Student: The target is a thioesterase domain-containing protein from Streptococcus: MSDNHLHEIRVFENFDMVSFEKGHVIVTTEVVDKSLNYYGFAHGGYIFTLCDQISGLVSISTGFDAVTLQSSINYLKSGKLGDTLLIDGRCVHDGRTTKVVDVTVTNQLKQEVAKATFTMFVTGKRKDD

The starting nanobody, numbered sequentially along its chain, is: QVQLVESGGGLVQPGGSLRLSCVDSRSISSYLYLNWYRQAPGKERELVAALIGGRRTYYADSVKGRFTISRDNAKNTVYLQMRDLKPEDTAVYYCNLEGRRPSDPSPWGQGTQVTVSS

Here is the predicted structure of the unmutated complex.
Amino acid sequence: MSDNHLHEIRVFENFDMVSFEKGHVIVTTEVVDKSLNYYGFAHGGYIFTLCDQISGLVSISTGFDAVTLQSSINYLKSGKLGDTLLIDGRCVHDGRTTKVVDVTVTNQLKQEVAKATFTMFVTGKRKDD
Amino acid sequence: QVQLVESGGGLVQPGGSLRLSCVDSRSISSYLYLNWYRQAPGKERELVAALIGGRRTYYADSVKGRFTISRDNAKNTVYLQMRDLKPEDTAVYYCNLEGRRPSDPSPWGQGTQVTVSS
């Protein structure tokens, strides 16, 4: 069934939605064992996926579906097992065809774990207007 | 306009309990972090407990299992229940409530003194 040379990395199994406002979404989650890299810290891909998912939610909060066109991320501090991560996504450019979202990930001590920027490509307007 | 008021401190014997309160004139449900800090003489201010995003809690190792942070949104009050107090817990205790943006003002109150002596 599964290939043990590749292991599952799990994301968003225990999140709480803190805020969902137009252009600004805040979520918290806890780093769990299934989110760790080989060295026992939060996997870089796990952190990235948190940011990417939040960027999508920020786009939705402005009334549009969007997909990731480009991103950059800087990993500033390791996430540890049991850390509470707060992911704060803010739309900084709300364009007709693109949206730019800044994402900050902080731990429970308010130390920055990562900072990212996502350029989102608009794929359509959401249908409940 | 914003005034944080800490209360509930006092003199207590080792092993005793106190419940600290922090009242804010604004709705505490709008804050991202509800924090309790303490500062002992000659030491830096340290975070001892936090309620993050309304649900998740943090405790410093030195107080874990003895202190409990909670809130009552209807009373705009944040609590710190302290049990099994030790002389090392002697400090001025401050609450500090932080908004959802880093630039939001986060003023300090006067604090409340906790003294644990045998």

Tutor: Every structure and effect here comes from a computational prediction, with nothing measured in a lab.

Student: What does L97N+E98G do in the binder's CDR3?

Tutor: The predicted effect is positive, so this variant becomes the incumbent, the design to build on and beat. The salt bridge from E98 to target K110 disappears, and both new residues only graze that lysine. However, binder Y33 gains contacts with target L86 and Q108 and a hydrogen bond to the N107 backbone. A more flexible loop may let Y33 settle in, though neither substitution can be credited alone.

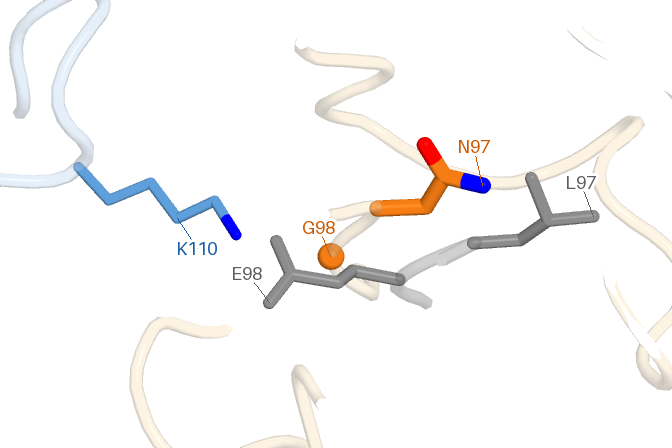
L97N+E98G beside target K110, with old side chains gray, new ones orange and target residues blue. In every panel, a dashed line is a polar contact in that particular model; the text counts only contacts that most of the models share.

Student: What about I52N+N96W?

Tutor: Its predicted effect is strongly negative. In the incumbent, I52 rests against target T84 and Q108, and N96 hydrogen-bonds to target K110. The variant cannot be placed reliably, perhaps because asparagine gives up nonpolar contact or tryptophan crowds the lysine.

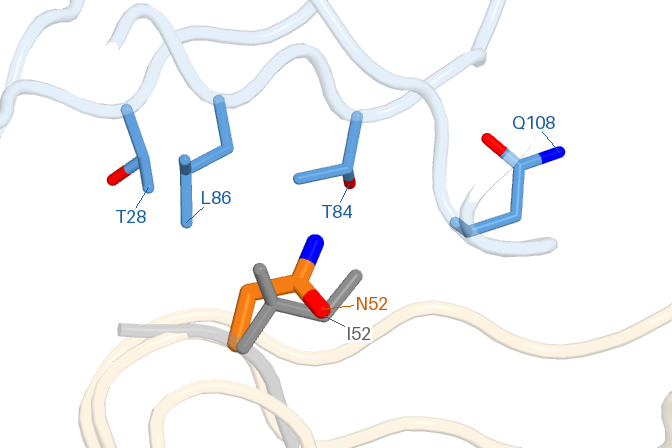
I52N overlaid on the incumbent's pose, near target T84, L86 and Q108.

Student: And Y33R, in CDR1?

Tutor: The prediction is sharply negative. Binder Y33 lies against target L86, Q108 and K110 while hydrogen-bonding to T106 and the N107 backbone. With arginine, no dependable binding geometry emerges. It probably cannot replace the ring's fit, and it brings positive charge close to K110.

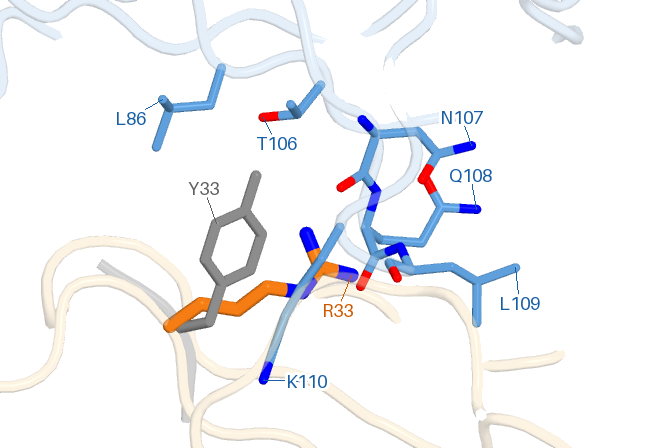
Y33R overlaid on the incumbent's pose, among target L86, T106, N107, Q108 and K110.

Student: How does R101G fare?

Tutor: It has a positive predicted effect and joins the incumbent. Binder R101 has no lasting target contact, whereas glycine brushes target K110. Binder R100 gains contact with target T104, although binder S106 loses its hydrogen bond to K110. Shedding a bulky, positive side chain may help the loop sit near that lysine.

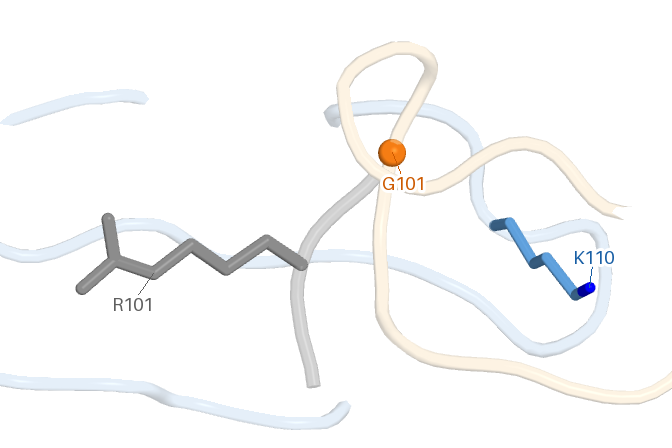
R101G near target K110, with the old binder overlaid on the new pose.

Student: What happens with L32M+Y58H+N97I?

Tutor: A large negative effect is predicted. In the incumbent, L32 meets target I26 and L86, Y58 meets target Q108, and N97 skims target K110. With all three replaced, the binder's placement becomes uncertain, and the blame cannot be divided.

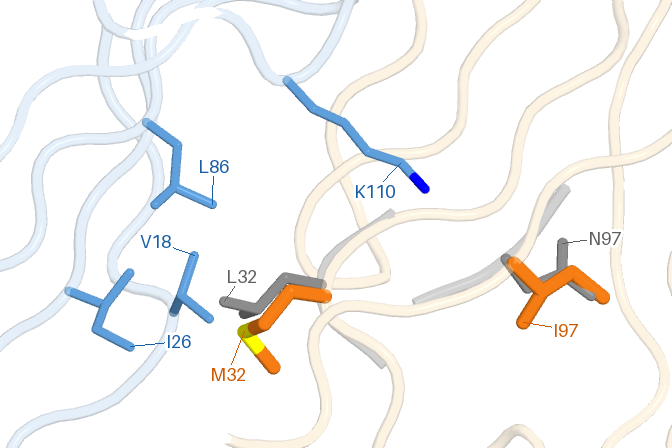
L32M+N97I overlaid on the incumbent's pose, with target V18, I26, L86 and K110.

Student: And N97S by itself?

Tutor: That comes out strongly negative. Serine loses asparagine's faint touch on target K110, and binder R100 loses its salt bridge to target D88 and its contact with T104. Position 97 may influence the loop's shape, since its own contacts do not explain such a drop.

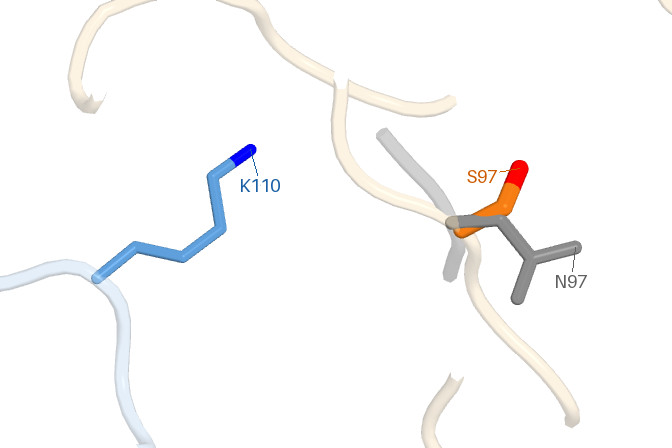
N97S beside target K110.

Student: What does R56Y do in CDR2?

Tutor: The predicted effect is heavily negative. Binder R56 forms a salt bridge with target D16, hydrogen-bonds to T28, and lies along T28, T29 and T84. The variant finds no convincing fit, plausibly because a rigid, neutral ring cannot reproduce arginine's reach and charge pairing.

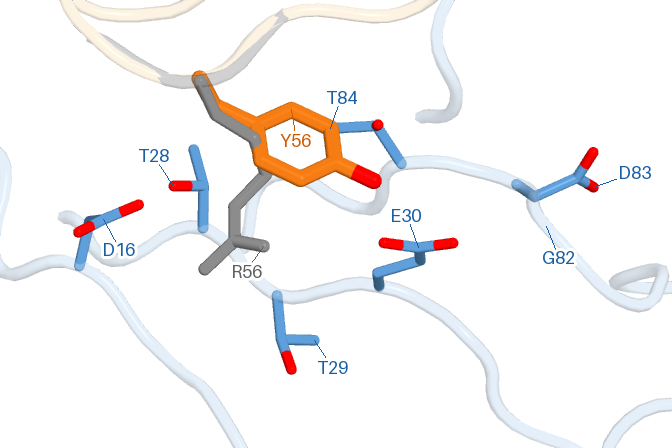
R56Y overlaid on the incumbent's pose, near target D16, T28, T29 and T84.

Student: How about G98E+R100I+G101Y?

Tutor: Together they are predicted to be strongly negative. Binder E98 regains its salt bridge to target K110, and Y101 hydrogen-bonds to target E21 and H24. But I100 trades arginine's contacts with target D88, T104 and T106 for I26, and binder Y33 loses its hold on target N107 and Q108. The new bonds apparently do not repay those losses.

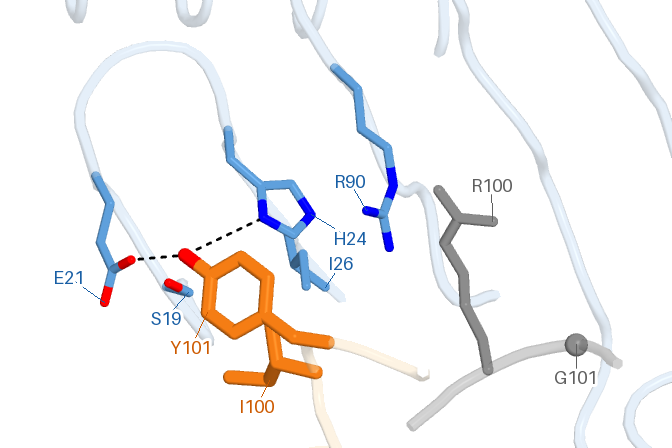
R100I+G101Y near target E21, H24 and I26, with the old binder overlaid on the new pose.

Student: What comes of Y33F+T57F+R100K?

Tutor: The predicted effect is negative. Binder F33 keeps much of the ring's contact but, lacking a hydroxyl, loses the hydrogen bonds to target T106 and N107. Binder K100 keeps the charge but not the salt bridge to target D88, and F57 loses a slight touch on target T84. Either polar loss could matter, and this variant does not separate them.

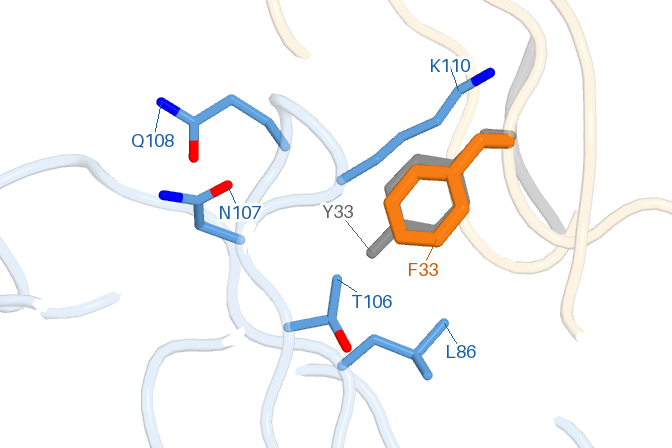
Y33F among target L86, T106, N107, Q108 and K110.

Student: And Y58R?

Tutor: Here the prediction is strongly negative. Binder Y58 leans on target Q108, and with arginine the complex has no trustworthy arrangement. A flat aromatic face may suit that glutamine better than a flexible, charged chain.

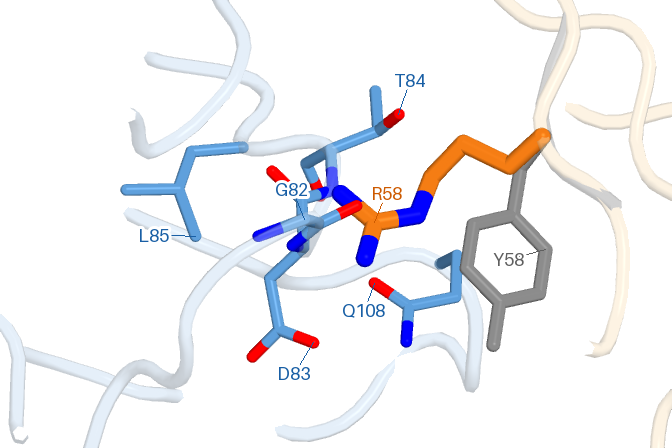
Y58R overlaid on the incumbent's pose, near target T84 and Q108.

Student: What does L32Y do?

Tutor: It has a large negative predicted effect. Binder L32 nestles against the hydrophobic target residues I26 and L86, while the variant has no reliable placement. Tyrosine may be too large or too polar for that patch.

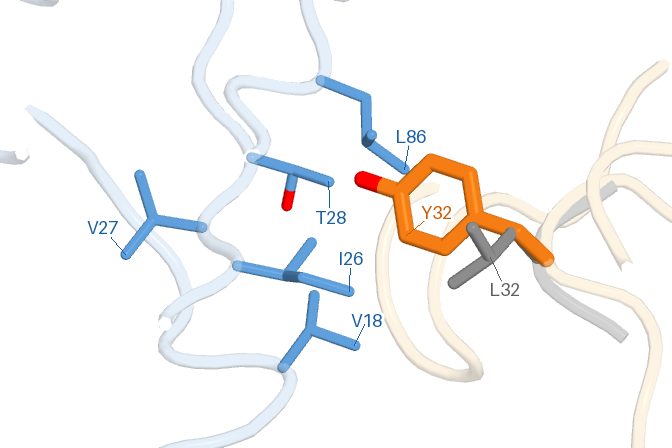
L32Y overlaid on the incumbent's pose, near target V18, I26 and L86.

Student: How does S30G+N96D compare?

Tutor: The predicted effect is about neutral, so the incumbent stays. Binder position 30 makes no persistent contact either way. D96 turns a hydrogen bond with target K110 into a salt bridge, while binder R100 loses target D88 and T104. Gain and loss may cancel. N97S loses those same contacts, so they may not fully account for its drop.

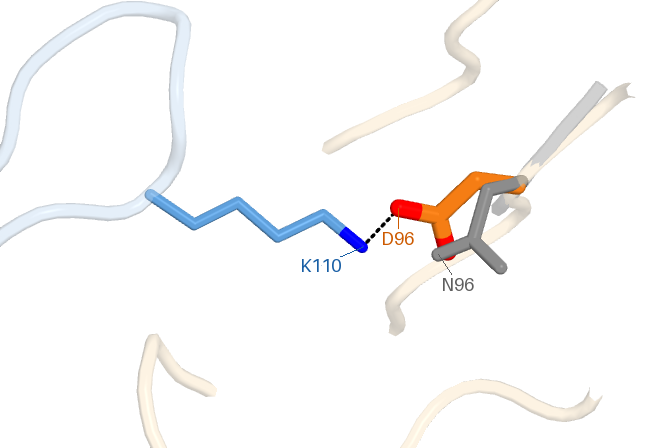
N96D beside target K110.

Student: What about Y33I+I52P+G98Y?

Tutor: The combination is sharply negative in the prediction. Isoleucine removes the Y33 ring and its hydrogen bonds, proline replaces a side chain touching target T84, L86 and Q108, and tyrosine adds bulk near target K110. No clear binding geometry remains, and any of them could be responsible.

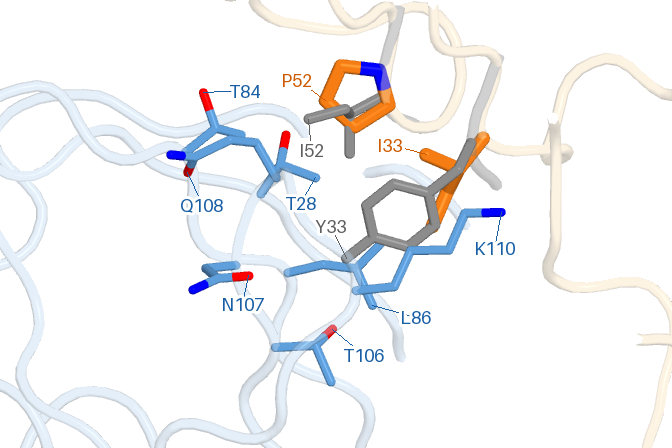
Y33I+I52P overlaid on the incumbent's pose, with target T84, L86, T106, N107 and Q108.

Student: And T57I+N96D+G101D?

Tutor: The predicted effect is positive, making this the incumbent. Binder D96 again replaces a hydrogen bond to target K110 with a salt bridge, this time without costing R100 its contacts. I57 and D101 give up light touches on target T84 and K110, respectively. The charge pair is a plausible contributor, but N96D is never tested alone.

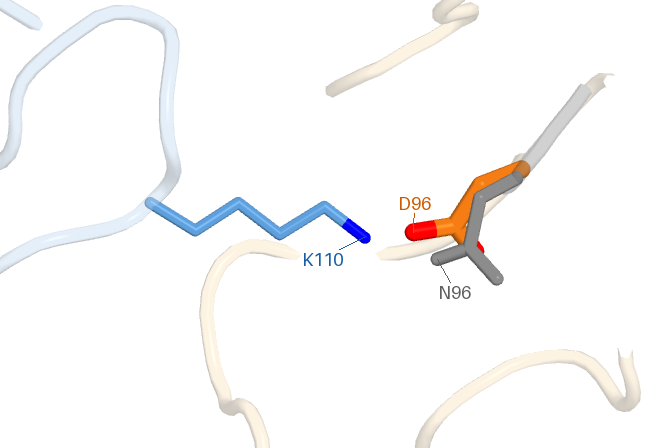
N96D next to target K110.

Student: What does Y33L+N35D+Y58F do?

Tutor: Its predicted effect is strongly negative. Leucine cannot make Y33's hydrogen bonds, aspartate puts a charge where binder N35 hydrogen-bonds to the target Q108 backbone, and phenylalanine removes the Y58 hydroxyl. The binder is no longer placed with confidence, and the individual costs are unknown.

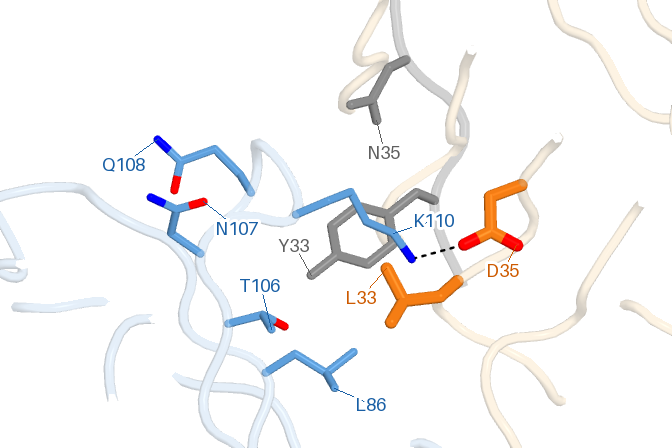
Y33L+N35D among target L86, T106, N107, Q108 and K110.

Student: Which design is best overall?

Tutor: The incumbent, carrying T57I+N96D+L97N+E98G+R101D relative to the start. It is predicted to be far better than the starting design, with a confidently modelled interface: QVQLVESGGGLVQPGGSLRLSCVDSRSISSYLYLNWYRQAPGKERELVAALIGGRRIYYADSVKGRFTISRDNAKNTVYLQMRDLKPEDTAVYYCDNGGRDPSDPSPWGQGTQVTVSS

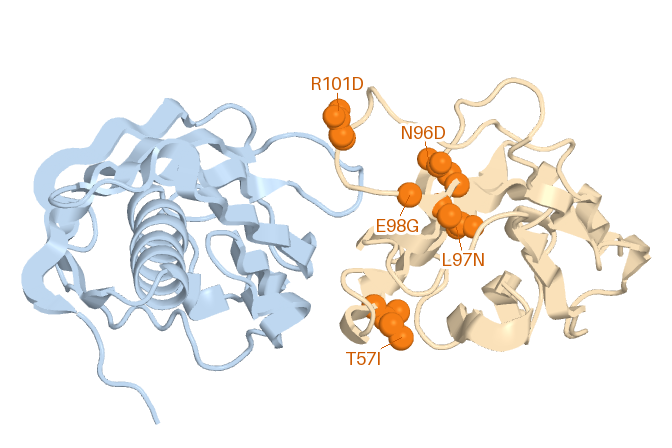
The final complex, with the target pale blue, the binder pale orange and side chains that differ from the start as orange spheres.

Student: So what does this target want from a binder?

Tutor: The predictions favor a snug center around target L86 and Q108. That means tyrosine at binder position 33, offering both a ring and hydrogen bonds to target T106 and N107, with leucine at 32 against target I26 and L86. Isoleucine at 52 and tyrosine at 58 flank target Q108, joined by binder L47 and N35. Single substitutions support the choices at 32, 33 and 58, while the rest are less certain.

Around that center, they favor complementary charges: binder R55 and R56 facing target D16, binder R100 facing target D88, and probably binder D96 facing target K110. In CDR3 they also favor asparagine at 97, glycine at 98 and a small residue at 101, even though these hardly contact the target.

They disfavor arginine at 33 or 58, tyrosine at 32 or 56, serine at 97, and new CDR3 bonds that come at the expense of the contacts made by binder Y33 and R100.